# Fitting a minibinder to a DUF4926 protein

A tyrosine sits on a loop of our target, a DUF4926 domain-containing protein from Streptomycetaceae, just past an aspartate and a proline. The rest of the site includes strands that mix hydrophobic and charged side chains.

Target sequence: MAKAQSIPLGTVVRDLATDRVGVLADVLDYSDPYQVGAVQPPVRLAFLRPLGGGCEWTTCPDQVVSAPGG

Starting 82-residue minibinder: MTFDDILARLRLYVARPELDYRQQAMNLFMLAGRNGIRVDRIADGDTVRLTLTEGDDTLTVIFHADGSAVATDRNETITFYR

Computed backbone of the complex, before any changes:
Amino acid sequence: MAKAQSIPLGTVVRDLATDRVGVLADVLDYSDPYQVGAVQPPVRLAFLRPLGGGCEWTTCPDQVVSAPGG
Amino acid sequence: MTFDDILARLRLYVARPELDYRQQAMNLFMLAGRNGIRVDRIADGDTVRLTLTEGDDTLTVIFHADGSAVATDRNETITFYR
């Protein structure tokens, strides 16, 4: 089993789902101890910060690639 | 789901020593979004800020690296300690 190398936090990336470029601010698993029925797979989200500032948006980590030149 | 429900869950997340502040914020982010509440996230240094919006109502939650969280609406502030 091969996993893609993790992109370092702070890297300029492109979100393929929205075709937006941003900074990779965080990648987190959703693991809520109060969620009943823990048979569903963990949700993993990438948080992206806009280059011009403002609120972060989210996408799936497999949609995130290094921006050109990175 | 109401902001009172959100605050009740926030207290539970803050009480869990295995959840660091970024996980606390992630769990609340997903809870709010799953229930149709608009949530915006900004991470800065050792804090994470969530702004939850439902209609005209806004709740801001700041998660600190020490595991505490501060919830603020227009008129009230509630601090949750680990």
């Amino acid at each position: 089993m091969a996993k893609a190398q993790s992109i370092p936090l702070g890297t300029v990336v492109r979100d393929l789902a929205t075709d937006r470029v941003g900074v990779l601010a965080d990648v987190l698993d959703y693991s809520d101890p109060y969620q009943v029925g823990a048979v569903q797979p963990p949700v993993r989200l990438a948080f992206l910060r806009p280059l011009g500032g403002g609120c972060e948006w989210t996408t799936c980590p497999d949609q995130v690639v290094s921006a050109p030149g990175g | 789901m109401t902001f009172d429900d959100i605050l009740a869950r926030l207290r539970l997340y803050v009480a869990r020593p295995e959840l660091d502040y970024r996980q606390q914020a992630m769990n609340l982010f997903m809870l709010a979004g799953r229930n149709g509440i608009r949530v915006d996230r900004i991470a800065d240094g050792d804090t994470v800020r969530l702004t939850l919006t439902e209609g005209d109502d806004t709740l801001t939650v700041i998660f600190h690296a020490d595991g505490s969280a501060v919830a603020t609406d227009r008129n009230e502030t509630i601090t949750f300690y680990r």

That tyrosine is Tyr34, and the binder's first helix rests against it. The second helix covers target Leu28, Tyr30 and Phe47, while the first strand runs beside target Cys55 and Glu56. All structures and outcomes here are computed predictions, not laboratory measurements. Each variant is built on the best design so far, the current lead, and compared with it.

## The central helix and its flanks

What does M26A do in the second helix? It is expected to enhance affinity. Methionine lies across target Leu28, Asp29, Tyr30, Leu45 and Phe47, whereas alanine reaches only Leu28 and Phe47. Binder Ala43 loses a hydrogen bond, but Asn27 and Arg34 gain polar links to target Asp32, and binder Arg38 meets target Cys55. The smaller side chain may let its neighbours settle differently. This becomes the current lead.

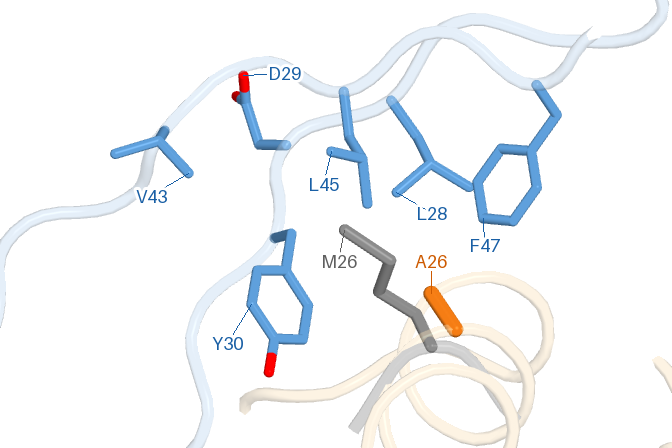
M26A, with the old side chain gray, the new one orange and target residues, including Leu28, Tyr30 and Phe47, blue. These views use one predicted model apiece and draw its polar contacts as dashes; the text counts only contacts that most of the models share.

How does R16N fare in the loop after the first helix? The modelled interaction gets weaker. Arginine rests on target Pro33 and Tyr34, and asparagine trades that packing for a hydrogen bond to Tyr34, apparently a poor exchange in this particular background.

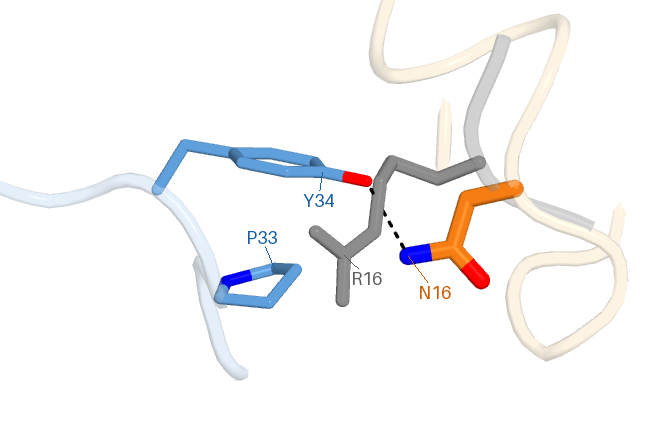
R16N beside target Pro33 and Tyr34.

What about R9F, M30H and V39F together? Predicted affinity falls sharply, and the binder cannot be placed reliably. In the lead, Arg9 contacts target Tyr34, Met30 lies against target Tyr30 and Leu45, and Val39 grazes target Cys55. Polar histidine may suit the hydrophobic patch poorly, though no replacement is isolated.

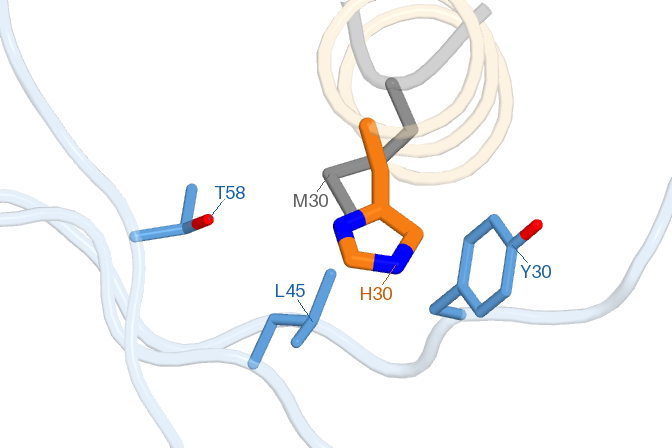
M30H with target Tyr30, Leu45 and Thr58.

Does D40S matter on the first strand? It is expected to reduce affinity. Aspartate only brushes target Gly54 and Cys55, and serine still brushes Cys55, so the contacts offer little explanation.

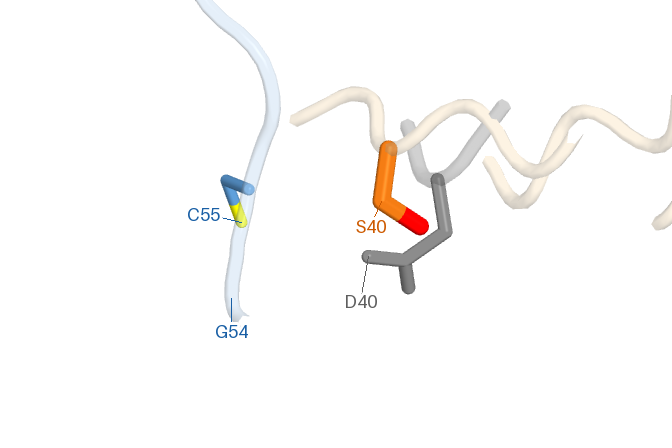
D40S next to target Gly54 and Cys55.

What happens with N27I, M30A and D40T? The modelled interaction gets much weaker, leaving no dependable arrangement. Binder Asn27 hydrogen-bonds to the backbone of target Ser31 and Asp32, which an isoleucine side chain cannot do. Alanine also lacks methionine's reach toward target Tyr30 and Leu45. Either could matter, as could the change at the lightly engaged position 40.

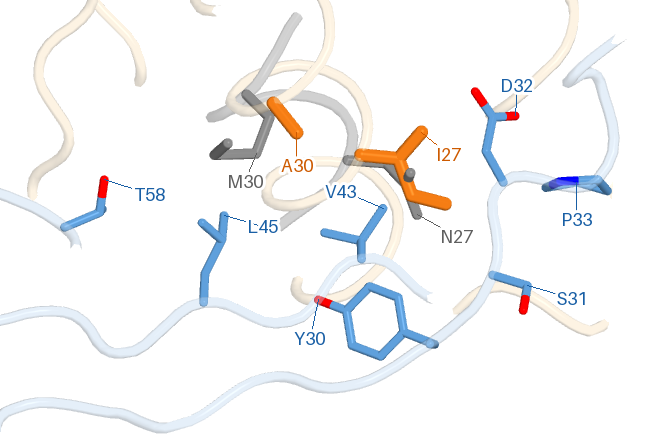
N27I and M30A near target Tyr30, Ser31, Asp32 and Leu45.

## The strand edge and the tyrosine loop

Where do T2S, R41K and I42R take the design? Together they are expected to enhance affinity. Binder Lys41 keeps arginine's packing on target Phe47 and salt bridge to Glu56, but gives up Asp26. Binder Phe29 shifts from target Thr58 to Glu56. Position 2 makes no lasting contact, and the new Arg42 approaches the similarly charged target Arg49, so the gain has no obvious structural cause. All three replacements carry forward.

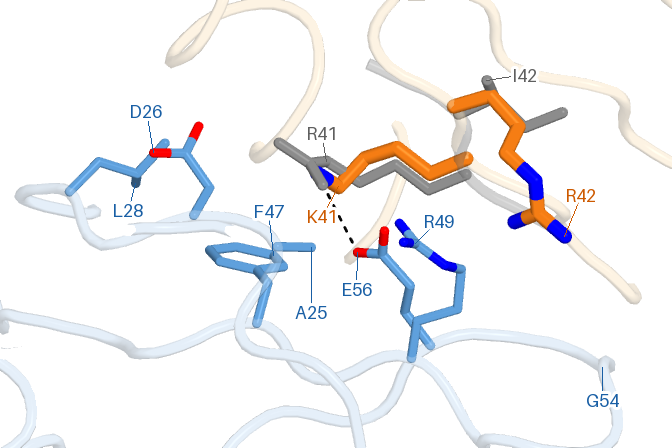
R41K and I42R with target Asp26, Phe47, Arg49 and Glu56.

How do N27F, R38D and V39W play out? The modelled interaction becomes far weaker, and the binder sits differently. Phe27 leaves asparagine's place by target Tyr30, Ser31 and Asp32 for a patch including Val43, Leu45 and Thr58. Binder Asp38 loses target Cys55, and Trp39 merely skims target Tyr30. The added bulk may not fit the original arrangement.

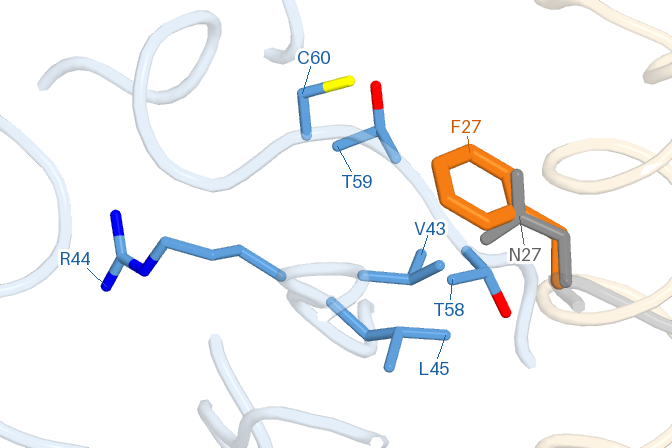
N27F near target Val43, Leu45 and Thr58, with the old binder laid onto the new pose.

What does Y13L do in the first helix? On its own, it is expected to reduce affinity greatly. Leucine still contacts target Tyr34 but loses tyrosine's packing and hydrogen bond with Asp32. Binder Asn27 and Arg34 also lose contacts with target Tyr30. A plausible reading is that nothing in this variant makes up for the missing bond to Asp32.

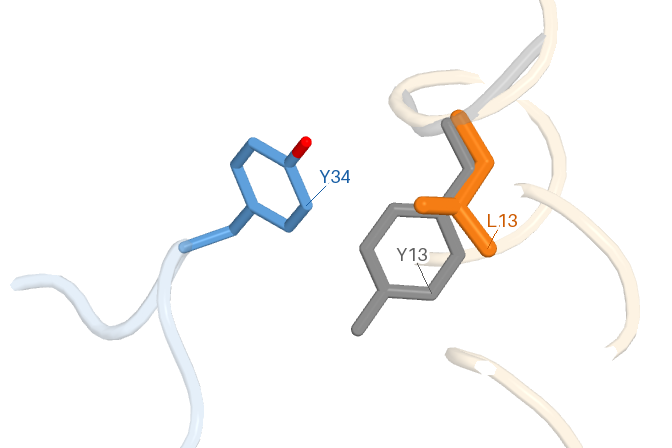
Y13L beside target Tyr34, with the old binder laid onto the new pose.

And L12I, F29E and D40L? Predicted binding drops steeply, with no trustworthy docking. In the lead, Leu12 touches target Tyr34, Asp40 is peripheral, and Phe29 lies on target Phe47 and Glu56. Glutamate would swap that aromatic packing for a negative charge beside another, a likely but unproven cause.

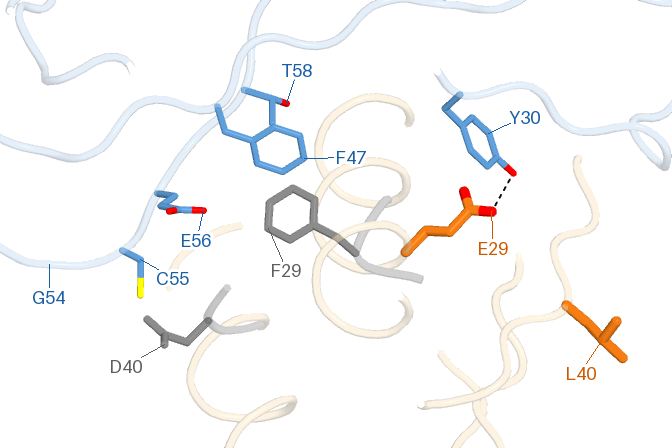
F29E and D40L with target Phe47, Cys55 and Glu56.

What comes of F29N, R38F and R42D? The modelled interaction is much weaker and its geometry uncertain. Aspartate might seem a natural partner for target Arg49, but any benefit is hidden. Removing the binder's ring from target Phe47 may dominate, or disturbing binder Arg38's contact with target Cys55 may contribute.

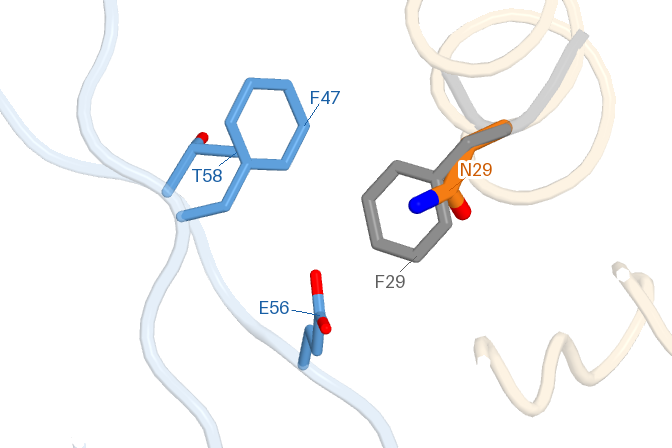
F29N near target Phe47, Glu56 and Thr58, with the variant laid onto the earlier design's pose.

How does the binder respond to L19K, K41A and R42K? A large loss of affinity is expected, and no clear binding mode emerges. Leu19 only grazes target Ser31, and position 42 stays positive. Suspicion therefore falls on Ala41, which can neither pair with target Glu56 nor match lysine's reach to Phe47.

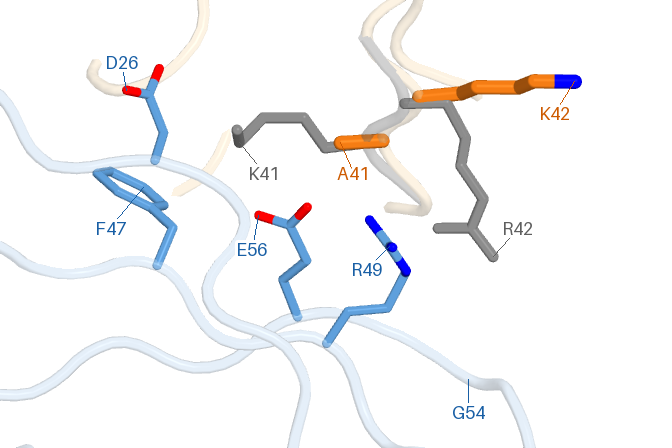
K41A and R42K near target Phe47, Arg49 and Glu56, with the variant laid onto the earlier design's pose.

What follows from R9V, Y13I and R38A? The modelled interaction weakens markedly. None of the new side chains holds a contact, where the old ones reach target Asp32, Tyr34 and Cys55. Binder Leu12 and Arg16 also lose contacts around target Pro33 and Tyr34, suggesting a looser grip on that loop.

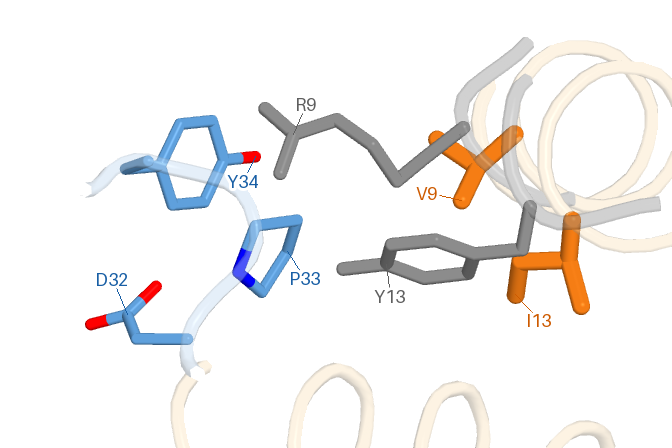
Y13I and R9V with target Asp32, Pro33 and Tyr34.

## Polar contacts along the helices

What is the effect of Y13H, R22S and Q23M? They are expected to reduce affinity severely, and the binder's position becomes uncertain. In the lead, Tyr13 hydrogen-bonds to target Asp32, Arg22 forms a salt bridge with target Asp26, and Gln23 bonds to the backbone of target Asp29. Altering all these polar links at once probably costs too much.

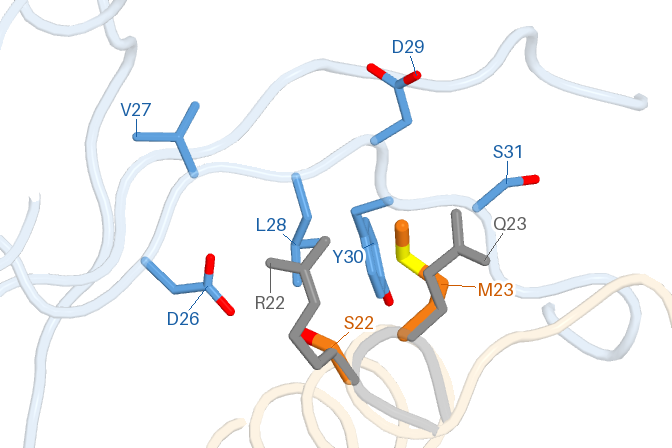
Q23M and R22S near target Asp26 and Asp29, with the variant laid onto the earlier design's pose.

How does R16N behave on the current lead? This time predicted affinity is about unchanged. Packing against target Pro33 and Tyr34 goes, while the hydrogen bond to Tyr34 remains. The cost of a replacement evidently depends on the surrounding sequence. The lead keeps Arg16.

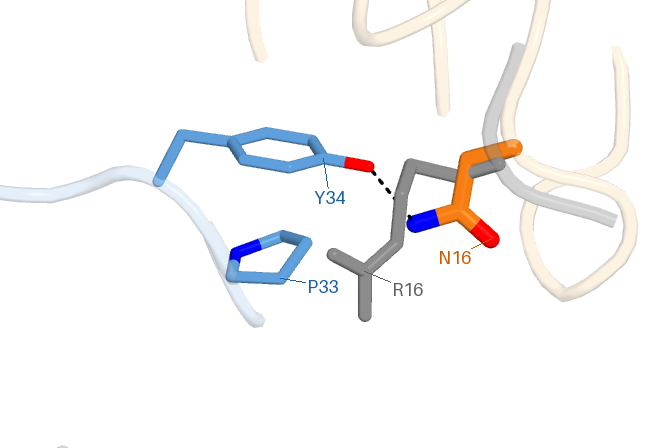
R16N alongside target Pro33 and Tyr34.

What if A26M comes with R34H and R38N? The modelled interaction gets far weaker. Methionine regains target Asp29 and Tyr30, but binder Gln23 loses its bond to the Asp29 backbone. His34 lacks arginine's hydrogen bond to target Tyr30 and salt bridge to Asp32, and Asn38 scarcely reaches target Cys55. Extra packing seems not to repay the lost polar contacts.

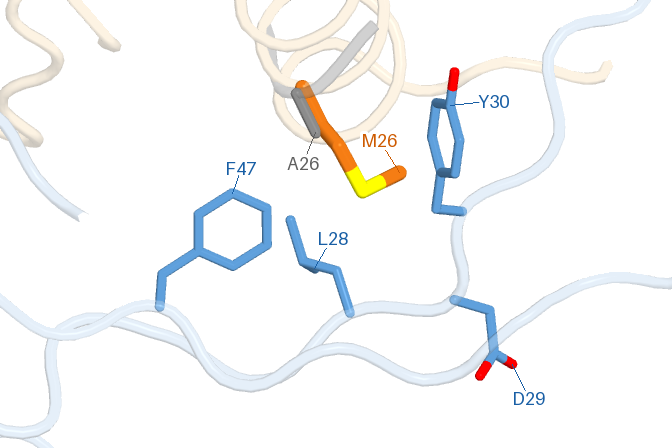
A26M among target Leu28, Asp29, Tyr30 and Phe47.

## Around the rim of the site

Do E18D, D40P and R42E shift the balance? They are expected to reduce affinity. Position 18 stays clear of the target, and Pro40 just touches target Cys55. Glu42 removes the like charge near target Arg49 without forming a salt bridge. The cost may be indirect, since binder Arg16 loses its hydrogen bond to target Tyr34 and Met30 leaves target Leu45.

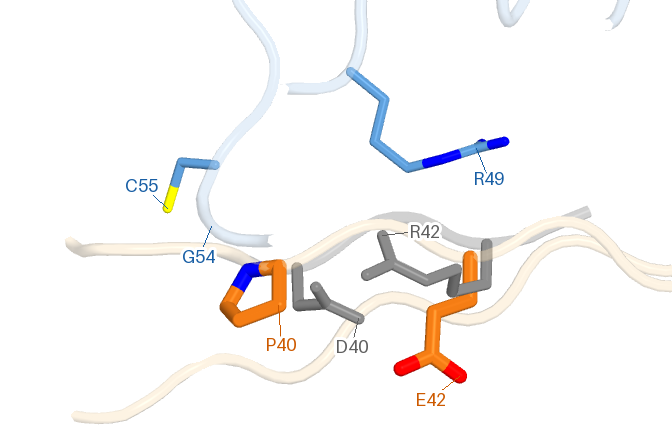
D40P and R42E with target Arg49, Gly54 and Cys55.

What does R22K do in the second helix? The modelled interaction gets much weaker, with no reliable placement. Both residues are positive, so charge alone appears insufficient. Arginine's longer reach and flat, hydrogen-bonding tip probably suit target Asp26 better.

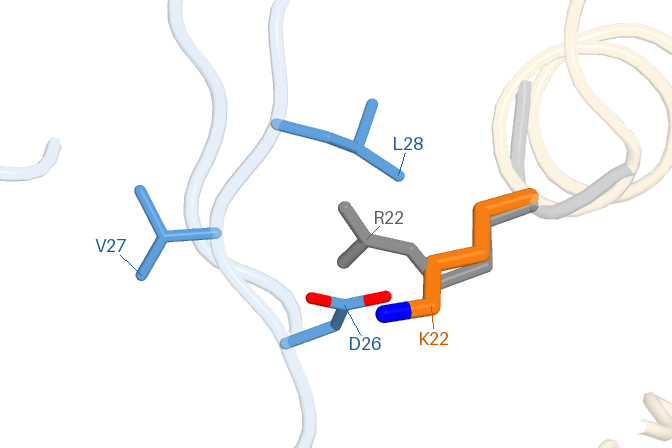
R22K near target Asp26, Val27 and Leu28, with the variant laid onto the earlier design's pose.

How about Y81L, near the binder's end? Predicted affinity holds roughly steady, which fits a position where neither side chain engages the target. The replacement is not kept.

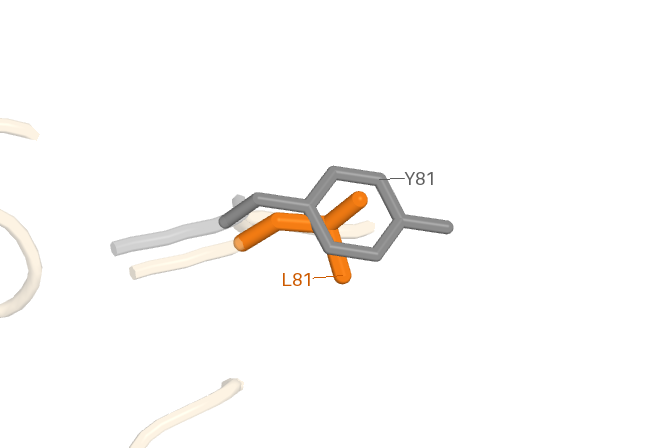
Y81L, with no target residue close enough to be drawn.

What do Y13L, R16N and R38I do in combination? The modelled interaction gets stronger, and all three are kept. Leu13 packs against target Tyr34, Asn16 hydrogen-bonds to it, and Ile38 only brushes target Cys55. Binder Met30 moves from target Leu45 to Thr58, while Asn27 trades packing on target Tyr30 for a hydrogen bond to Asp32, perhaps replacing the one Tyr13 supplied. Alone, Y13L is strongly unfavorable and R16N neutral at best. R38I is never tried alone, so the credit belongs to the combination.

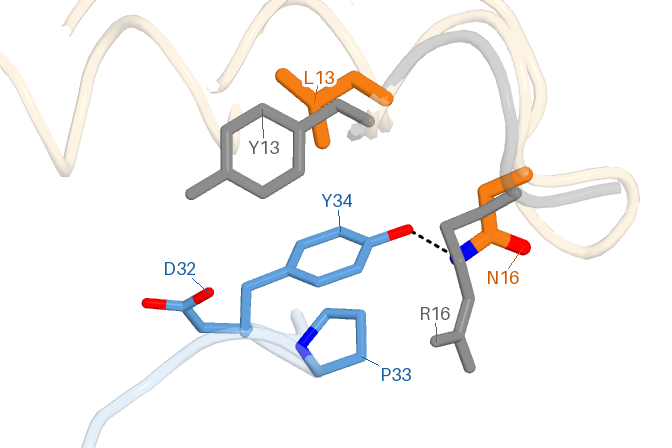
R16N and Y13L with target Asp32, Pro33 and Tyr34.

## The whole interface

This last variant is the best overall, with predicted binding far stronger than at the start. It carries T2S, Y13L, R16N, M26A, R38I, R41K and I42R.

Final sequence: MSFDDILARLRLLVANPELDYRQQAANLFMLAGRNGIIVDKRADGDTVRLTLTEGDDTLTVIFHADGSAVATDRNETITFYR

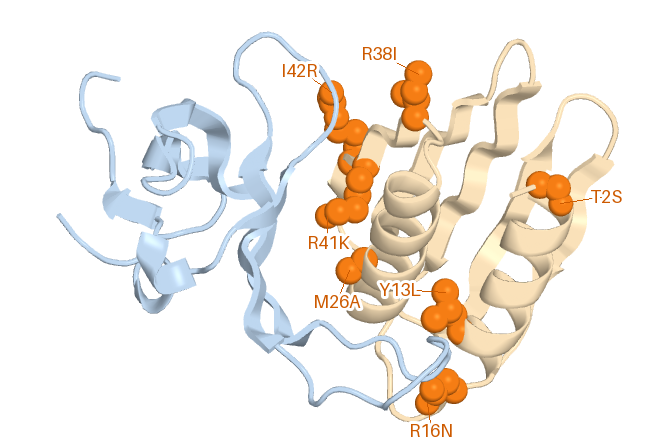
The final complex, with the target pale blue, the binder pale orange and side chains that differ from the start as orange spheres.

At the centre, the predictions favor a small binder residue at 26 over target Leu28 and Phe47, an aromatic Phe29 against target Phe47, and a flexible, hydrophobic Met30 beside target Tyr30. Around that core, they favor polar partners for the target's acids: binder Arg22 for Asp26, Lys41 for Glu56, and Arg9, Asn27 and Arg34 for Asp32. Target Tyr34 takes packing from binder Leu12 and Leu13 and a hydrogen bond from Asn16, though Leu13 is favored only alongside its companion replacements.

The predictions disfavor lysine at binder position 22 and removing Tyr13 in isolation. With less certainty, because the changes come in groups, they also disfavor polar residues at 29, hydrophobic ones at 27, histidine or alanine at 30, and alanine at 41.